# Fitting a nanobody to the helical face of a bacteriocin immunity protein

The site on this Lactiplantibacillus bacteriocin immunity protein posed a mixed chemical problem. Its helices and an adjoining loop presented aromatic and aliphatic side chains among polar and charged groups, so a binder had to cover nonpolar surface while compensating for the hydrogen bonds lost as water was displaced.

Target sequence: MCNVKSEVQGIIQDLYQELAPTAANQEIRAALLKAHQQLKQAPQLDHALIKRLTNDVTYNIFTKQLRLTPTENLLVSELLSVSHRLSA

Starting nanobody (VHH) sequence: EVQLVESGGGLVKPGGSLRLSCAASGFTFSTYNMAWFRQAPGKEREFVSAILFNGDTQYADSVKGRFTISRDNAKNSLYLQMNSLRAEDTAVYYCAALDLYGANPNPRYWGQGTLVTVSS

The predicted pose of the binder on its target:
């Protein structure tokens, strides 16, 4: 059975790759990289890390009023969905 | 046609409370991330609070602990409970809808705004 950690790692990697390295995206890209490194070091998925990452990403989208591409929007939506499942 | 109509603004003394409402129509409310923004005279519009389709909430640092966002998907309504109001909360408050869940990326719809004045 596919595990949630692998799913989250894939979403993080894909979103990082999709976000252009602009000033507007800098904080989101940094949060994704930090989460990637923390997940790599942990044997099990840290639910609080994913919640924190999701909150950081969406907070920056709202506060900077970012306009996402369709691919970026889908990846953010997938991250929100995983975070919701982990909070159940 | 997407419509967002804010209400509940008014004049209130410092330390007082107001409850803002936003009635939404023209889209599937339950799948949208909803937010409040505000704009004070001479300033740029700024983020106040959001409630995501999954129920998670977010607040600007300046309003944490004082404001509470909520939604009622059955009534297609978004709310902002504002407590311990301060003069710097004076602004026009806007309801916003963002489709971060569905296939239509970044639709950002705005209401016409409701004025909140915090003054002695």

All structures and binding effects were computed rather than measured, and may be mistaken. Each variant was compared with the parent sequence, meaning the best design at that point. Numbering is sequential along each chain, not by an antibody scheme.

## Thr31Ile/Phe53Tyr/Ala103Ser/Arg108Phe

Binder Phe53 (CDR2) rested on target Leu80 and Arg108 (CDR3) on target Gln65, while Thr31 (CDR1) and Ala103 (CDR3) made no lasting contact. Following these substitutions, the nanobody was predicted to bind more tightly, and all four were kept.

Phe108 covered target Ile61, Phe62 and Gln65, and binder Ala35 and Phe37 also met Phe62. Tyr53 added target His84 and hydrogen bonds to the backbone of Leu80 and Ser81. Ser103 grazed target Pro70, and Ile31 stayed clear. Greater nonpolar burial plausibly helped, although no substitution was tested alone.

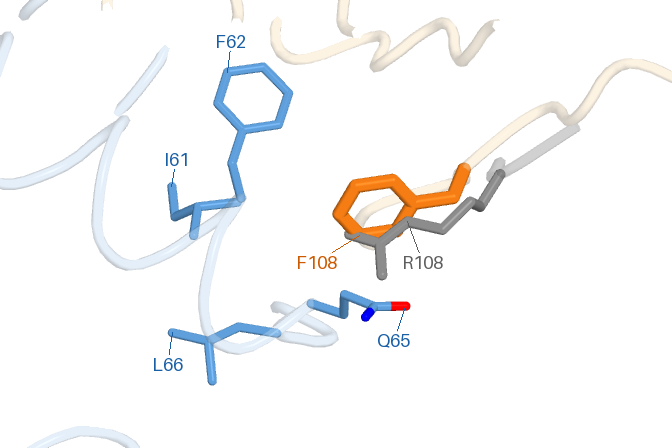
Arg108Phe near Ile61, Phe62 and Gln65, with the old side chain gray, the new one orange and target residues blue. The close-ups each come from a single predicted structure, whose polar contacts are dashed; only those that persist from model to model count as bonds in the text.

## Asn33Ser

Asn33, in CDR1, lay against target Phe62. Carrying Asn33Ser, the binder was improved in predicted binding and became the parent sequence. Serine only brushed target Phe62 and Leu80, but binder Leu100 settled onto target Asn73 and Ser77, suggesting an indirect benefit through CDR3.

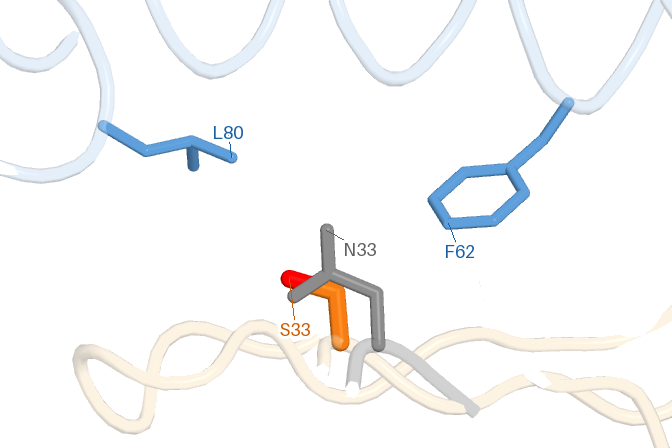
Asn33Ser beside target Phe62 and Leu80.

## Leu100Ala

Leu100, in CDR3, covered target Asn73, Val76 and Ser77. With alanine there, the modelled interaction was strongly disfavoured. Ala100 retained only Ser77, adding a hydrogen bond from its backbone, and several CDR2 contacts disappeared. A methyl group was probably too short to cover this stretch of helix.

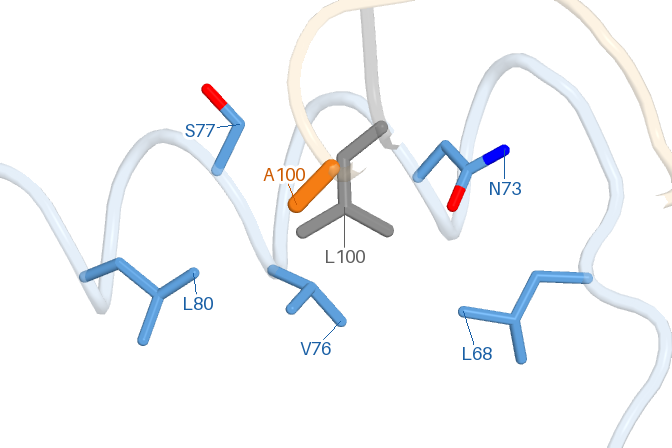
Leu100Ala beside target Asn73, Val76 and Ser77.

## Asp99Tyr

Asp99, in CDR3, scarcely reached target Asn73. Computed binding strength for the tyrosine variant was far lower than for the parent sequence. Tyr99 remained peripheral. Binder Gly102 gained hydrogen bonds to the target, but Leu100 lost its packing against target Asn73 and Ser77. Aspartate may therefore have supported the shape of the loop.

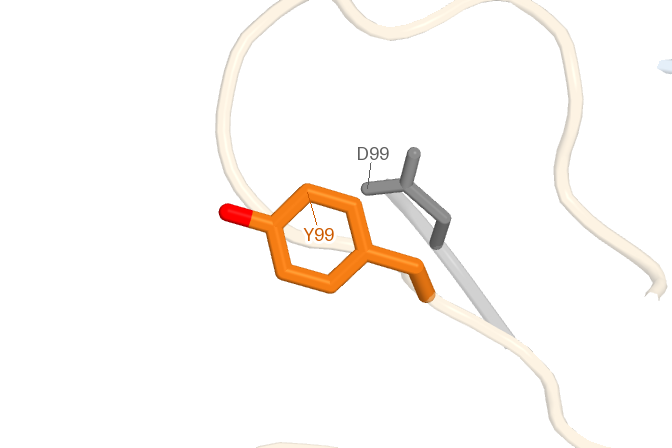
Close-up of Asp99Tyr on the binder.

## Tyr53His/Gln58Tyr/Ser103Gly/Pro107Leu

In CDR2, Tyr53 contacted target Leu80 and His84, while Gln58 lay against target Tyr59 and hydrogen-bonded to Thr58 and the Asn55 backbone. In CDR3, Ser103 met target Pro70, and Pro107 skimmed target residues 66–68 and Asn73. Together, the substitutions sharply lowered predicted affinity.

His53 kept only Leu80, Tyr58 bonded to Asn55 but not Thr58, Gly103 lost contact, and Leu107 leaned on target Arg67 and Leu68. The CDR2 losses may have contributed, but the individual effects could not be separated.

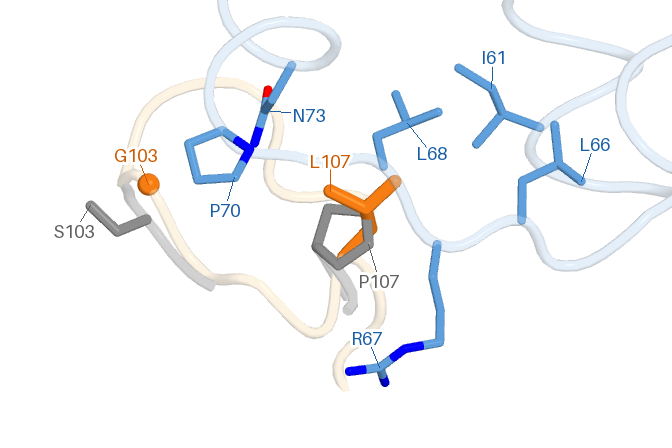
Pro107Leu and Ser103Gly near target Arg67, Leu68, Pro70 and Asn73.

## Asp56Tyr

Asp56, in CDR2, formed a salt bridge with target Lys51. For the tyrosine variant, binding was expected to be weaker than the parent's. Tyr56 packed against and hydrogen-bonded to target Asn55, while binder Asn54 left target His84. The new contacts apparently did not repay the lost charge pair.

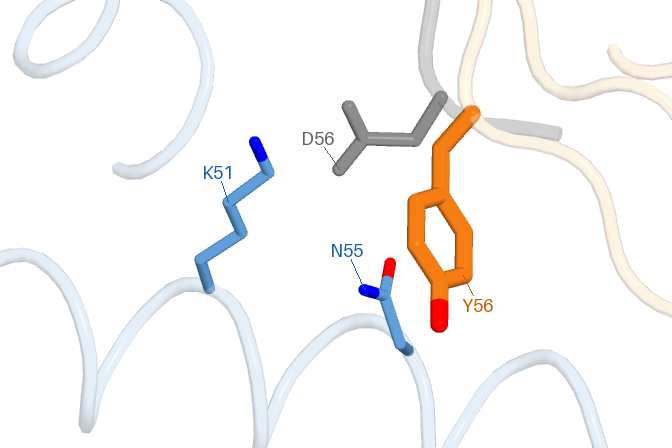
Asp56Tyr beside target Lys51 and Asn55.

## Pro107Asn

Pro107, in CDR3, made only glancing contact with target Leu66, Arg67, Leu68 and Asn73. Following Pro107Asn, the nanobody was predicted to bind much more tightly, and the substitution was carried forward.

Asn107 packed against Arg67 and Leu68 and hydrogen-bonded to both the Leu68 backbone and Asn73. Unlike a proline ring, an amide side chain can donate and accept hydrogen bonds. Bridging the target's loop and helix probably outweighed the loss of a backbone bond between binder Pro105 and target Leu68.

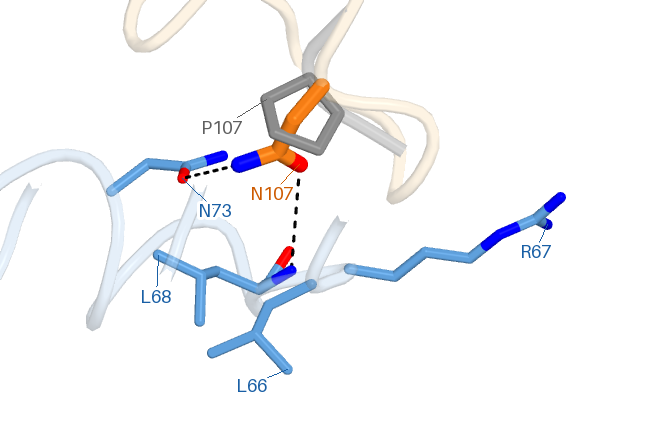
Pro107Asn beside target Leu66, Arg67, Leu68 and Asn73.

## Gln58Ala/Leu98Ile/Leu100Arg/Pro105Gln

Gln58, in CDR2, hydrogen-bonded to target Asn55 and Thr58. In CDR3, Leu98 met target Ile61 and Phe62, Leu100 covered target Asn73, Val76 and Ser77, and Pro105 grazed the target loop. In this variant, the modelled interaction was heavily disfavoured. No reliable binding pose emerged, so new contacts could not be assigned. Removing the glutamine amide and placing a charge near Val76 were both possible causes.

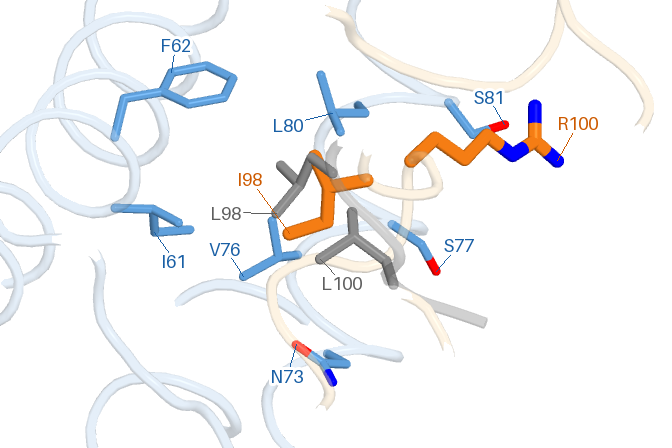
Leu100Arg and Leu98Ile, overlaid on the parent's pose, near target Ile61, Phe62, Val76 and Ser77.

## Pro105Glu

Pro105, in CDR3, lightly touched target Arg67 and Leu68. Predicted binding strength for the glutamate variant seemed level with the parent's, and proline stayed. Glu105 merely brushed Arg67 without forming a salt bridge, suggesting that a nearby opposite charge was not enough.

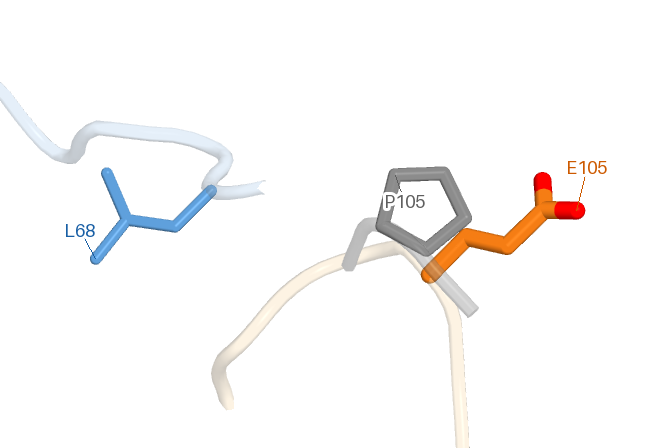
Pro105Glu beside target Leu68.

## Gly102Ser

Gly102, in CDR3, had no persistent target contact. Serine left computed affinity essentially unchanged and was not adopted. It also found no partner, presumably leaving its hydroxyl outside the interface.

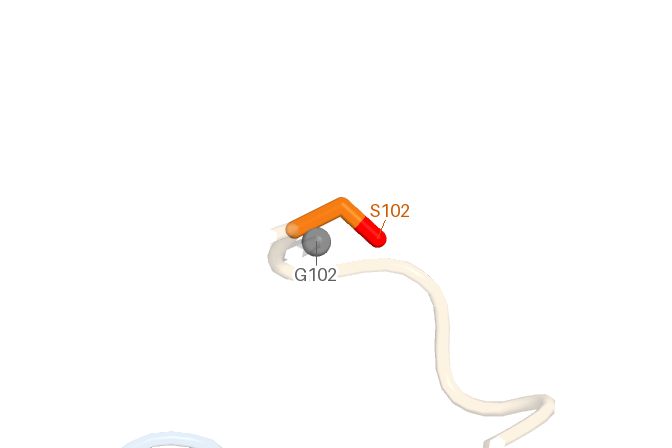
Close-up of Gly102Ser on the binder.

## Asp99Pro

Binder Asp99 still made only marginal contact with target Asn73. For the proline variant, binding was expected to be far weaker than the parent's. The Pro99 backbone hydrogen-bonded to Asn73, but binder Leu100 exchanged target Asn73 and Ser77 for Leu80. Both replacements of Asp99 thus disturbed its neighbour, consistent with a role in positioning CDR3.

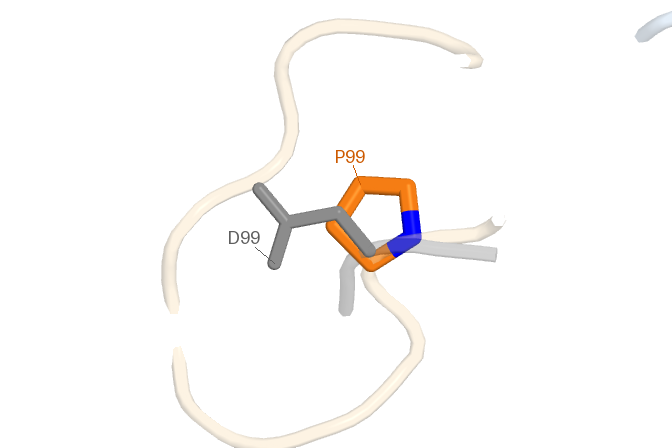
Close-up of Asp99Pro on the binder.

## Asn54Tyr

Asn54, in CDR2, hydrogen-bonded to target Ser83 and rested on His84. Following Asn54Tyr, the nanobody was predicted to bind more tightly and became the parent sequence. Tyr54 spanned target Leu80 and His84. Its broad ring probably compensated for the lost Ser83 bond and for contacts lost from binder Leu52 and Asp56 to target Phe62 and Asn55, respectively.

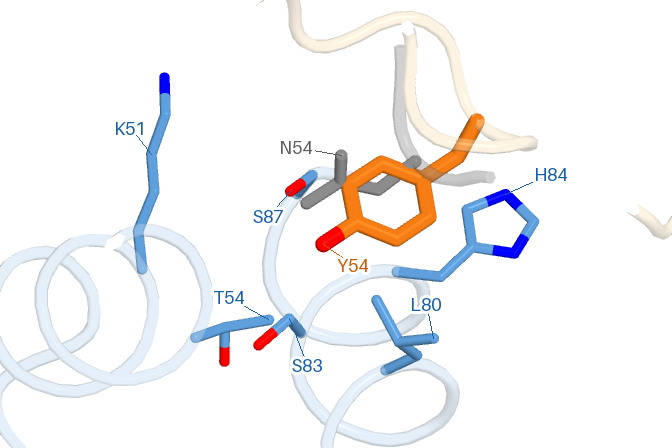
Asn54Tyr beside target Leu80, Ser83 and His84.

## Tyr59Phe

Binder Tyr59, in CDR2, grazed the target's own Tyr59. Carrying phenylalanine, the binder was about unchanged in predicted binding, so tyrosine remained. Contact stayed faint, suggesting that the hydroxyl contributed little.

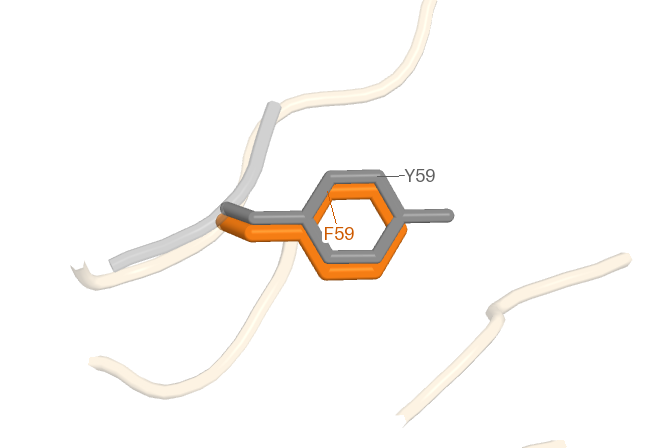
Close-up of Tyr59Phe on the binder.

## Ser33Glu

Ser33, in CDR1, lay just within reach of target Phe62 and Leu80. With glutamate, the modelled interaction was largely unaffected, and serine was retained. Glu33 packed against Leu80, and binder Tyr53 gained a hydrogen bond to target His84. The cost of desolvating a carboxylate may have offset these gains, but a small residue was evidently not required.

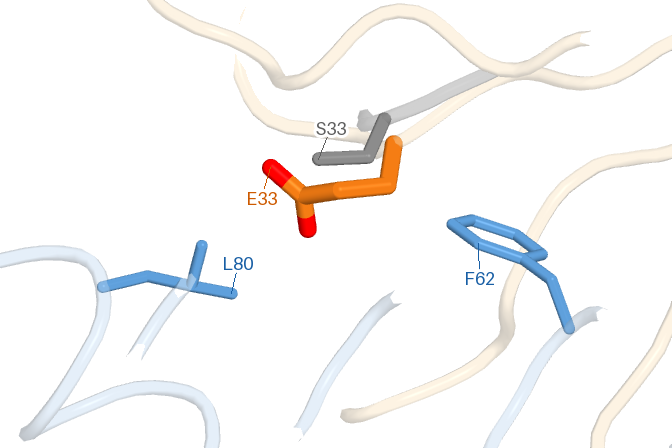
Ser33Glu beside target Phe62 and Leu80.

## Ala35Ile/Leu52Ser/Tyr54Gln/Asp56Tyr

Ala35, in CDR1, contacted target Phe62. In CDR2, Leu52 met target Thr58, Tyr54 covered target Leu80 and His84, and Asp56 paired with target Lys51. Computed binding strength for this variant was far below the parent's, and no dependable pose was found. Asp56Tyr had been unfavourable alone; crowding at Phe62 and reduced CDR2 packing may have added to the penalty.

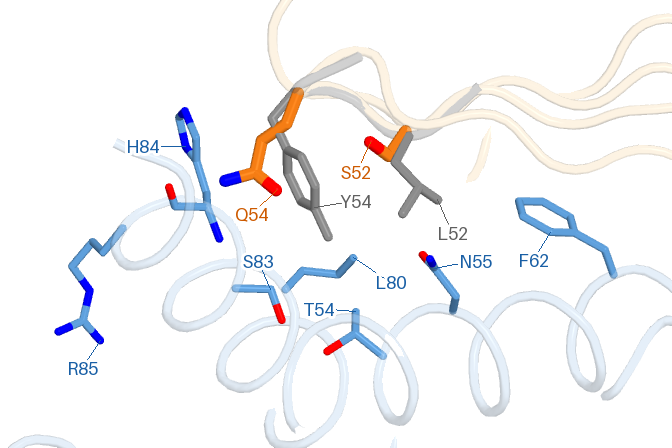
Leu52Ser and Tyr54Gln, overlaid on the parent's pose, near target Phe62, Leu80 and His84.

## Tyr54Leu

Tyr54, in CDR2, lay across target Leu80 and His84. Leucine greatly lowered predicted affinity. It reached only His84, which binder Tyr53 no longer packed against. Hydrophobicity alone seemed insufficient here without tyrosine's reach and flat face.

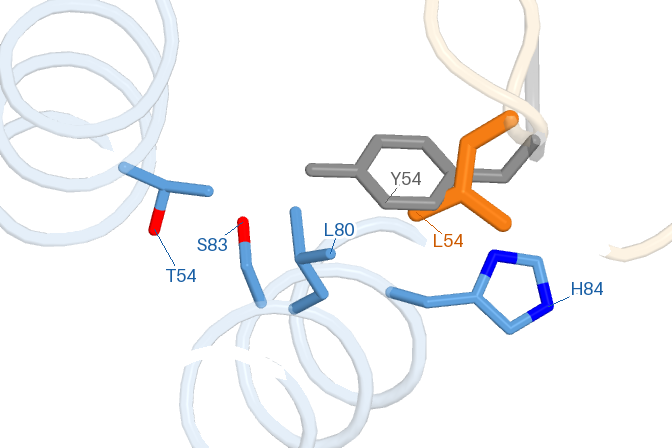
Tyr54Leu beside target Leu80, Ser83 and His84.

## The resulting design and the site's preferences

The best design carried Thr31Ile/Asn33Ser/Phe53Tyr/Asn54Tyr/Ala103Ser/Pro107Asn/Arg108Phe. It was predicted to bind far better than the starting nanobody, with a confidently modelled interface.

Final sequence: EVQLVESGGGLVKPGGSLRLSCAASGFTFSIYSMAWFRQAPGKEREFVSAILYYGDTQYADSVKGRFTISRDNAKNSLYLQMNSLRAEDTAVYYCAALDLYGSNPNNFYWGQGTLVTVSS

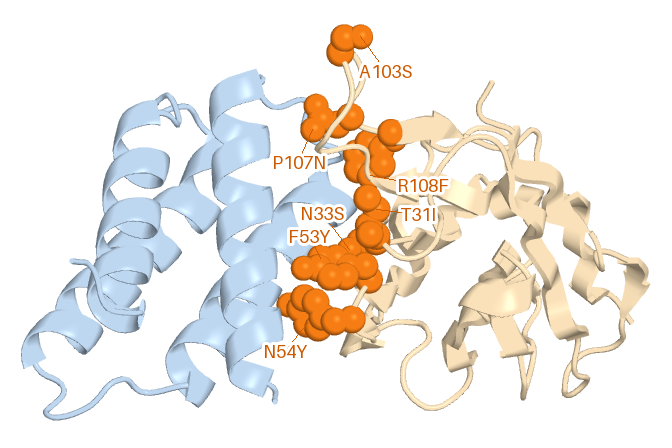
The final complex, with the target pale blue, the binder pale orange and side chains differing from the start as orange spheres.

The predictions favoured a nonpolar surround for target Phe62, supplied by binder Ala35, Ala50, Leu98, Phe108 and the framework residues Phe37 and Phe47. They also favoured aromatic rings at binder positions 53 and 54 over target Leu80 and His84, and leucine at 100 against target Asn73, Val76 and Ser77. The preferred polar residues had specific partners: Asn107 with the target Leu68 backbone and Asn73, Asp56 with target Lys51 and, although never tested alone, Gln58 with target Asn55 and Thr58. At binder position 33, serine was preferred to asparagine, and glutamate was tolerated.

The models argued against shortening Leu100, replacing Tyr54 with leucine, giving up the Asp56 salt bridge, or putting tyrosine or proline at Asp99, despite its slight direct contact. The single substitutions at peripheral binder positions 59, 102 and 105 offered no predicted gain.